# Designing a minibinder for a pentapeptide repeat-containing protein from a Euryarchaeota archaeon

Target: MDADLKYADIRFTDLTGADLRYADLTYAYLNYADLTNADFQDADLANAVLNYADLTNADFQDADLEDATLVEADLKFAKFSGATVTDANFDDTYWHETMWTDGVRYDTNQA

Starting binder: SAEEAFRLYLEEGVDALDEATRDVISDAARFRRTIERAAEDARENGEDGLTEEQFEALFRRFVKKSLRR

The two are predicted to dock like this:
Amino acid sequence: MDADLKYADIRFTDLTGADLRYADLTYAYLNYADLTNADFQDADLANAVLNYADLTNADFQDADLEDATLVEADLKFAKFSGATVTDANFDDTYWHETMWTDGVRYDTNQA
Amino acid sequence: SAEEAFRLYLEEGVDALDEATRDVISDAARFRRTIERAAEDARENGEDGLTEEQFEALFRRFVKKSLRR
């Protein structure tokens, strides 16, 4: 729950349903990972790279995503309520029923 | 299988994957694009493209995703 994964290379890893609440994932490389159903509540993901990751139904409530990149990540059913997304890159992400930082669900990119 | 898909990728290139994977991957075009991007990223970091392990991880991910719908 309080994992220290700063700078970790976990690209291409199957982390389906992982409990990463409160984790330090700053500068981590999660590119191409399967993070379906992962729990990132209160995690620190500042500057993390999640490009092309599967984040279907992932929970980012209250997470810090400042300067993170999520280019082409799959965000269907993901939750971002309360998350910090300052300067994060959400280009080309896939949205369906995605709960954005305002607590509202959208089918289109709001970033 | 993942091994067979990897051999096809090496022998015929990324463009052959769409048609070859449509029976097991519902979004075969997205799988192809993801493989293509990952191979480009590897080369930008000085590697010779994707390893078999990385390719197979993506293949299994997209097959699993197709079963979930």
């Amino acid at each position: 729950m309080d994992a220290d994964l700063k700078y970790a290379d976990i690209r291409f890893t199957d982390l389906t349903g992982a409990d990463l609440r409160y984790a330090d994932l700053t500068y981590a490389y999660l590119n191409y990972a399967d993070l379906t159903n992962a729990d990132f509540q209160d995690a620190d993901l500042a500057n993390a790279v999640l490009n092309y990751a599967d984040l279907t139904n992932a929970d980012f409530q209250d997470a810090d995503l400042e300067d993170a990149t999520l280019v082409e990540a799959d965000l269907k059913f993901a939750k971002f309520s309360g998350a910090t997304v300052t300067d994060a890159n959400f280009d080309d992400t896939y949205w369906h029923e995605t709960m954005w930082t305002d607590g509202v669900r959208y089918d289109t990119n709001q970033a | 299988s993942a091994e067979e898909a990897f051999r096809l990728y090496l022998e015929e290139g990324v463009d052959a994957l769409d048609e070859a994977t449509r029976d097991v991957i519902s979004d075969a075009a997205r799988f192809r694009r993801t493989i293509e991007r990952a191979a480009e990223d590897a080369r930008e970091n000085g590697e010779d493209g994707l390893t078999e392990e990385q390719f197979e991880a993506l293949f299994r991910r997209f097959v699993k995703k197709s079963l979930r719908r």

Every structure and binding effect described here is predicted by computation rather than measured.

## Trial 1: T to E at position 34, R to Q at 37

Q: Binder T34 rests on target Y32, while binder R37 packs against and hydrogen-bonds to target Y52. How do these changes compare with the parent, the best design so far?

A: They are predicted to be harmless, without gain, so the parent stays. E34 only grazes the tyrosines, but Q37 keeps both interactions, suggesting that Y52 needs no positive partner.

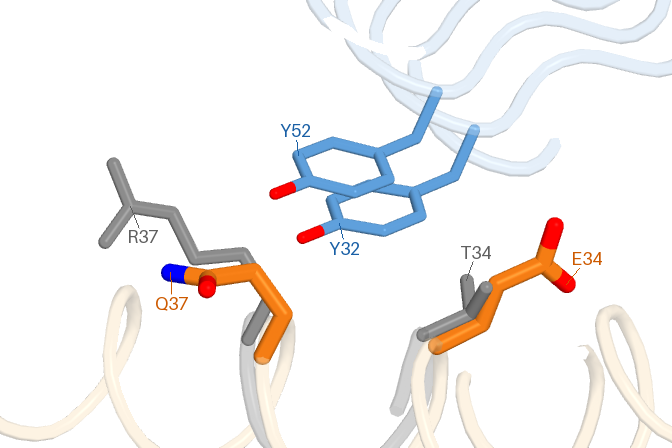
Changes at binder positions 34 and 37 beside target Y32 and Y52, with old side chains gray, new ones orange and target residues blue. Only one of the repeated predictions is pictured each time, with dashes for its possible hydrogen bonds; some don't hold up in repeat predictions, and the text doesn't count them.

## Trial 2: R to L at position 37, A to F at 38, D to L at 41

Q: Binder R37 and D41 hydrogen-bond to target Y52 and Y32 respectively, and binder A38 nestles against target F12 and Y32. What do hydrophobic replacements do?

A: They are predicted to impair binding greatly, leaving no reliable pose. Leucine side chains cannot hydrogen-bond, and phenylalanine may be too bulky.

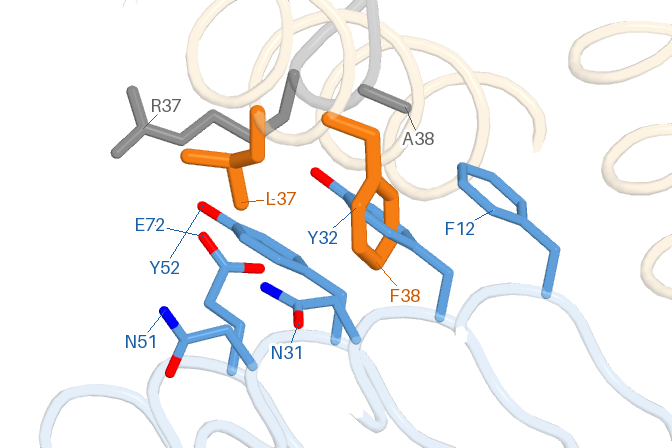
Changes at binder positions 37 and 38, overlaid on the parent's pose, near target F12, Y32 and Y52.

## Trial 3: R to F at position 37, A to S at 57, L to I at 58, K to L at 65

Q: In the binder, R37 contacts target Y52, A57 grazes target F12, L58 covers target F12 and Y32, and K65 forms salt bridges with target D54 and D74. What happens?

A: The variant ranks worse, and its placement is uncertain. Leucine cannot pair with aspartates, which is one possible cause among several.

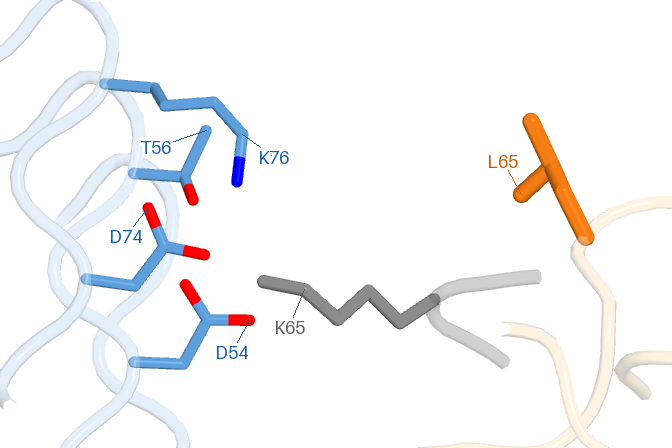
K to L at binder position 65, overlaid on the parent's pose, near target D54 and D74.

## Trial 4: E to A at position 40, Q to H at 54, R to M at 61

Q: Binder E40 has no steady target contact, and binder Q54 touches target F12. Binder R61 hydrogen-bonds to the backbone of target Y32, A33 and Y52 and lies against D34 and D54. How does the variant fare?

A: It ranks far better and becomes the parent. Binder H54 still touches F12, and M61 packs across target Y32, A33, D34 and D54. Binder R33 gains a salt bridge to target E72, and binder T34 reaches target Y52. Methionine may fit here without the cost of burying a charge, though no single change can take the credit.

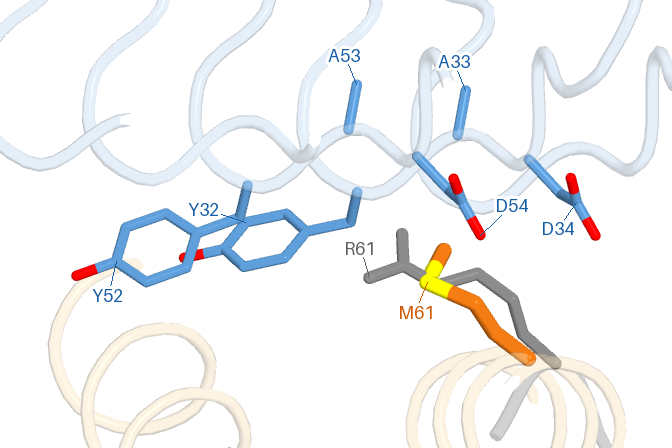
R to M at binder position 61, near target Y32, A33, D34 and D54.

## Trial 5: R to V at position 33, L to N at 58

Q: Binder R33 pairs with target E72 and hydrogen-bonds to target Y94, while binder L58 covers target F12 and Y32. Can they be replaced?

A: This pair is predicted to be very harmful, and no dependable pose emerges. Valine cannot form a salt bridge, and polar asparagine probably suits the aromatic rings poorly.

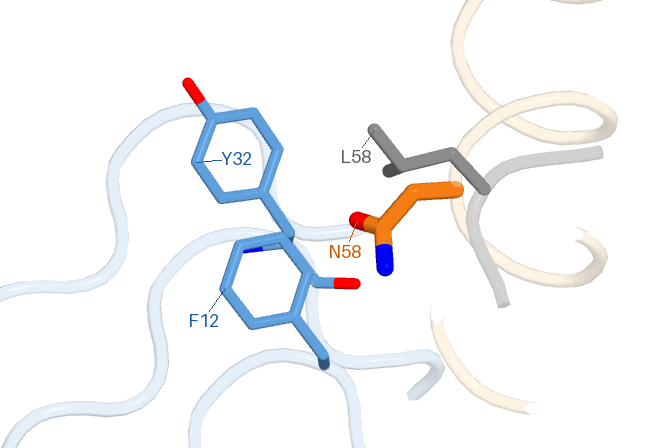
L to N at binder position 58, beside target F12 and Y32.

## Trial 6: R to A at position 22, F to L at 59

Q: Neither binder R22, in a loop, nor F59, in helix 4, steadily touches the target. Do they matter?

A: The changes are predicted to improve binding and are carried forward. The new residues also lack steady contacts, so the interface offers no explanation.

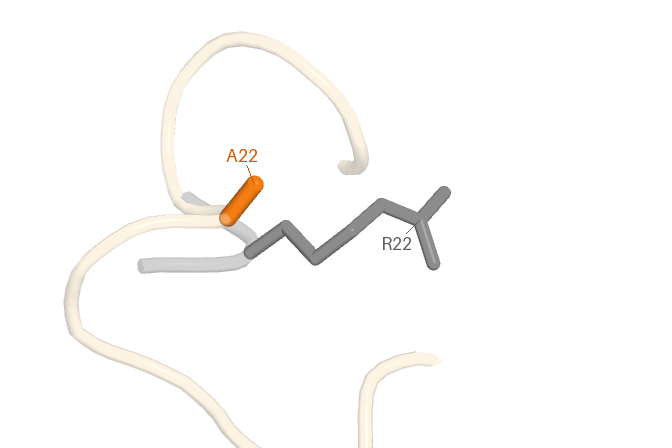
R to A at binder position 22, with no target residue nearby.

## Trial 7: A to D at position 38, D to S at 41, L to I at 50, R to H at 68

Q: Binder A38, D41 and L50 surround target F12 and Y32. Binder R68 pairs with target D54 and touches T56. What follows from changing all four?

A: The design ranks far worse, with no trustworthy pose. A charge pressed against aromatic rings may be costly, and mostly neutral histidine is a poor partner for aspartate.

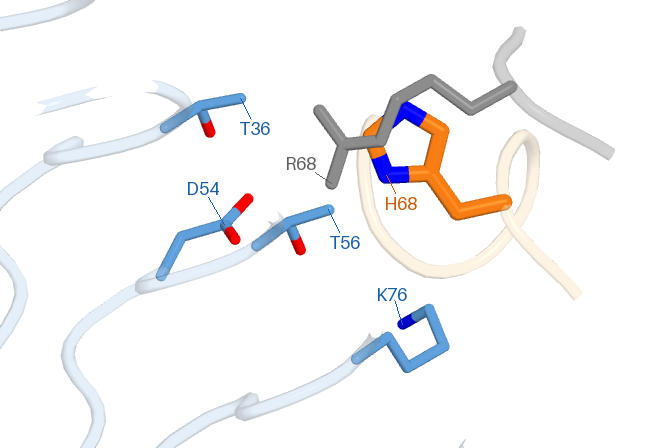
R to H at binder position 68, near target D54 and T56.

## Trial 8: L to E at position 10, A to P at 28

Q: Binder L10 and A28 make no lasting target contact. What is the effect?

A: The ranking is about level, and the parent stays. Both new residues remain off the interface, which may explain the tolerance.

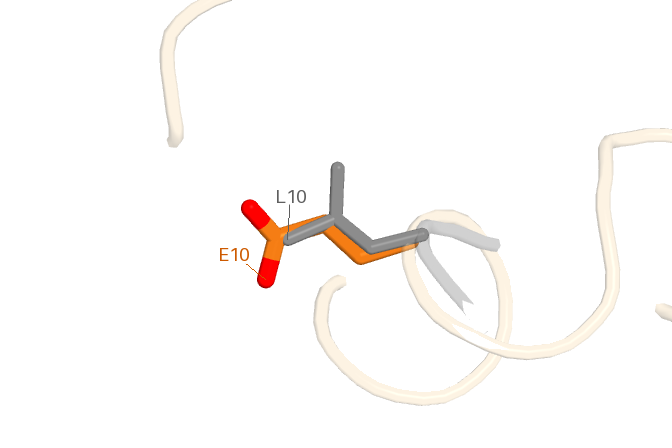
L to E at binder position 10, with no target residue nearby.

## Trial 9: R to P at position 33, A to P at 57, L to V at 58, K to R at 64

Q: Binder R33 engages target E72 and Y94, binder A57 and L58 touch target F12, and binder K64 pairs with target D14 and D34. What results?

A: Binding is predicted to be severely impaired, and the pose is unresolved. Prolines within helices 3 and 4 probably distort the backbone, obscuring any effect of the milder changes.

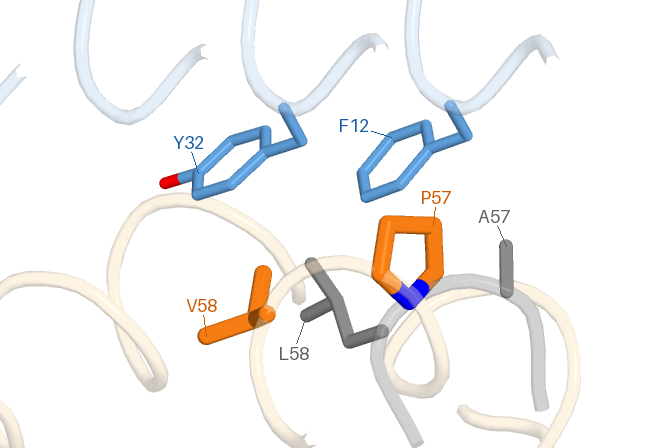
Changes at binder positions 57 and 58, beside target F12 and Y32.

## Trial 10: L to E at position 10, D to E at 15

Q: Binder L10 and D15, in helices 1 and 2, lack steady target contacts. What do glutamates do here?

A: They are predicted to be harmless but no help, and are not kept. Neither engages the target, which probably explains the small effect.

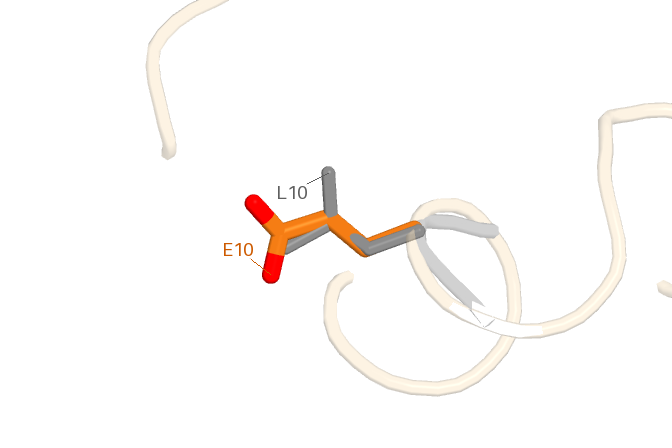
L to E at binder position 10, too far from the target for its residues to appear.

## Trial 11: R to L at position 37, K to E at 65

Q: Binder R37 lies on target Y52, and binder K65 pairs with target D54 and D74. How does the variant rank?

A: Far worse, with no convincing placement. Repulsion between binder E65 and the aspartates is a likely cause, although L37 may contribute.

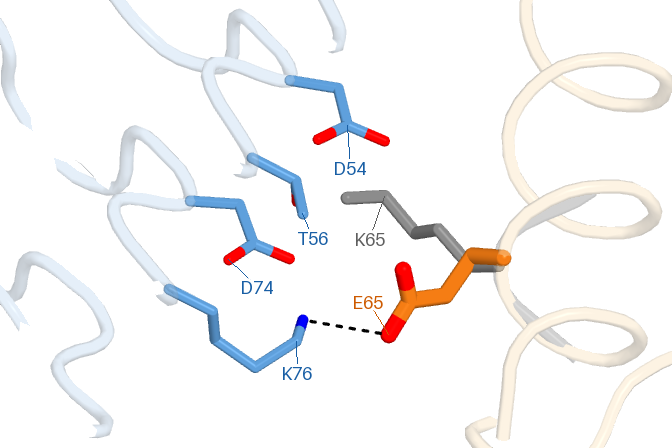
K to E at binder position 65, near target D54 and D74.

## Trial 12: R to P at position 30, T to A at 34, H to Q at 54, M to L at 61

Q: Binder R30 contacts target D74 and Y94. Binder T34, H54 and M61 pack around target F12, Y32 and Y52. What do the changes bring?

A: They are predicted to impair binding. Binder P30 loses the D74 salt bridge, and A34 and L61 both lose target Y32. Binder K64 and K65 each drop a salt bridge too, suggesting a looser fit overall.

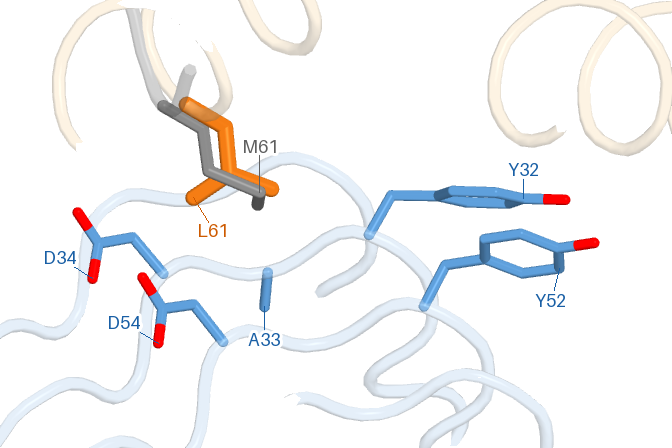
M to L at binder position 61, near target Y32, A33, D34 and D54.

## Trial 13: R to K at position 30, A to M at 38, D to E at 41, R to F at 68

Q: Binder R30 and R68 pair with target D74 and D54 respectively, while binder A38 and D41 hold target Y32. Are the replacements tolerated?

A: They are predicted to be very harmful, and the pose becomes uncertain. Methionine may crowd the rings, and phenylalanine cannot keep a salt bridge.

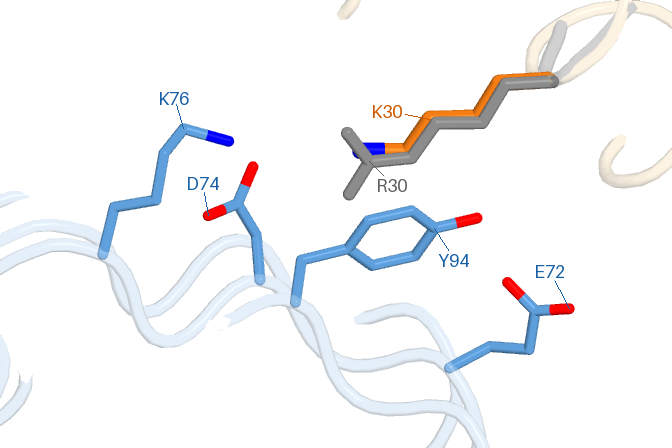
R to K at binder position 30, overlaid on the parent's pose, near target D74 and Y94.

## Trial 14: L to E at position 10, D to E at 15, D to E at 27

Q: None of these binder residues steadily contacts the target. What happens when the loop residue D27 joins the changes of trial 10?

A: The variant ranks far worse, and comparison with trial 10 points to position 27. The longer binder E27 approaches target D74, probably causing repulsion. Binder M61 also loses target Y32, and binder K65 its salt bridge to target D54.

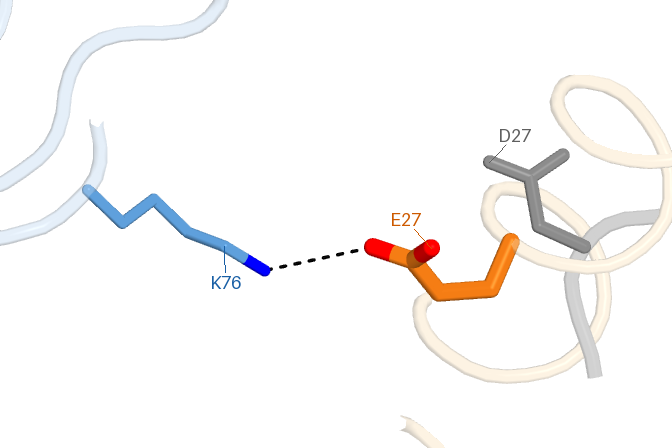
D to E at binder position 27, near target K76.

## Trial 15: R to K at position 33, A to L at 38, L to F at 58

Q: Binder R33 reaches target E72 and Y94, while binder A38 and L58 flank target F12 and Y32. How do the substitutes fare?

A: They are predicted to impair binding heavily, with no reliable pose. Larger side chains may overfill the space around the rings. Every variant replacing A38 has fallen sharply, though always with other changes.

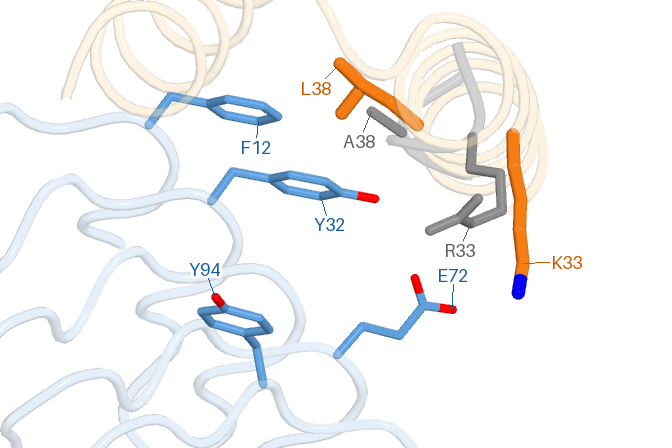
Changes at binder positions 33 and 38, with target F12, Y32, E72 and Y94.

## Trial 16: R to P at position 30, H to Q at 54

Q: Binder R30 contacts target D74 and Y94, and binder H54 touches target F12. What do these two changes from trial 12 do by themselves?

A: They rank far worse than the parent. Binder Q54 still touches F12, but P30 has no steady contact, so losing arginine's interactions is a plausible cause. The contacts do not explain why trial 12 suffers less.

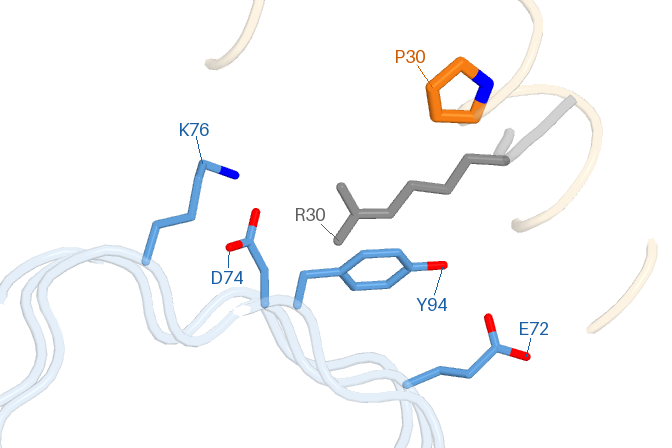
R to P at binder position 30, near target D74 and Y94.

## Trial 17: L to E at position 10, D to E at 15, A to P at 28, R to Q at 69

Q: All four binder residues lack steady target contacts. What does the combination do?

A: It is predicted to be helpful and becomes the parent. No new residue engages the target, so contacts do not explain the gain. Only the change at 69 is new, but it is never tried alone.

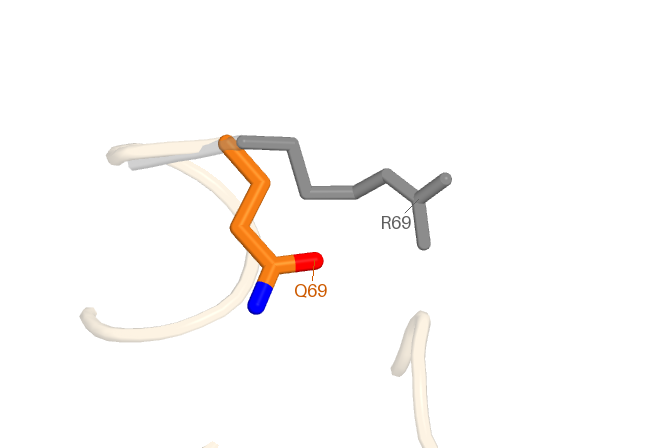
R to Q at binder position 69, with no target residue nearby.

## Trial 18: R to K at position 30, R to E at 37

Q: Binder R30 pairs with target D74 and lies on Y94, and binder R37 rests on target Y52. How do the replacements rank?

A: Worse than the parent. Binder E37 keeps Y52 and adds a backbone hydrogen bond with target Y32, but K30 loses the salt bridge and M61 slips off target Y32 and A33. Lysine may lack arginine's reach, and E37 adds negative charge near an acidic surface.

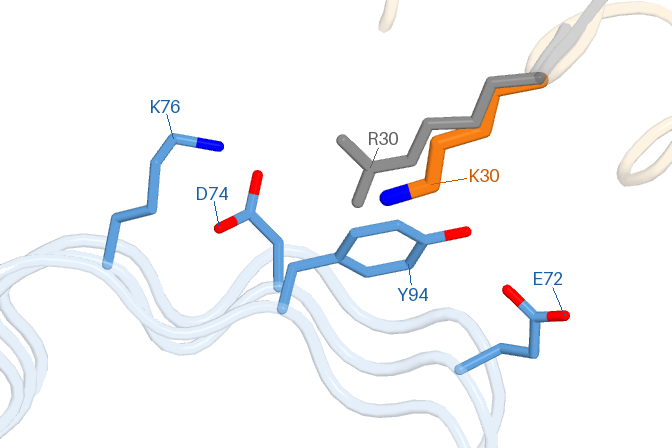
R to K at binder position 30, near target D74 and Y94.

## The overall best design

The design from trial 17 carries the changes of trials 4, 6 and 17. It ranks far better than the start and has a confidently predicted interface.

Final binder: SAEEAFRLYEEEGVEALDEATADVISDPARFRRTIERAAADARENGEDGLTEEHFEALLRMFVKKSLRQ

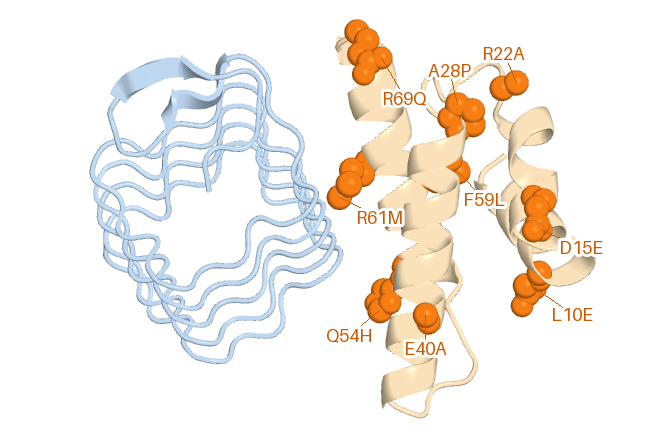
The final complex, with the target pale blue, the binder pale orange and side chains that differ from the start as orange spheres.

## What this target wants from a binder

The predictions favor close packing by helices 3 and 4 around target F12, Y32 and Y52. In the binder, that means a small A38, hydrophobic L50, A57, L58 and M61, and H54 against the F12 ring. Binder T34 and R37 cover the tyrosines, and D41 hydrogen-bonds to Y32.

Around this patch, they favor positive binder side chains: K64 for target D14 and D34, K65 for target D54 and D74, R68 for target D54, and R30 for target D74 and Y94. Binder R33 also hydrogen-bonds to Y94.

They disfavor bulk or charge at binder position 38, replacing L58, proline at 30, 33 or 57, and glutamate near the target's aspartates, as at 27 or 65. Most of these preferences are inferred from changes made in groups.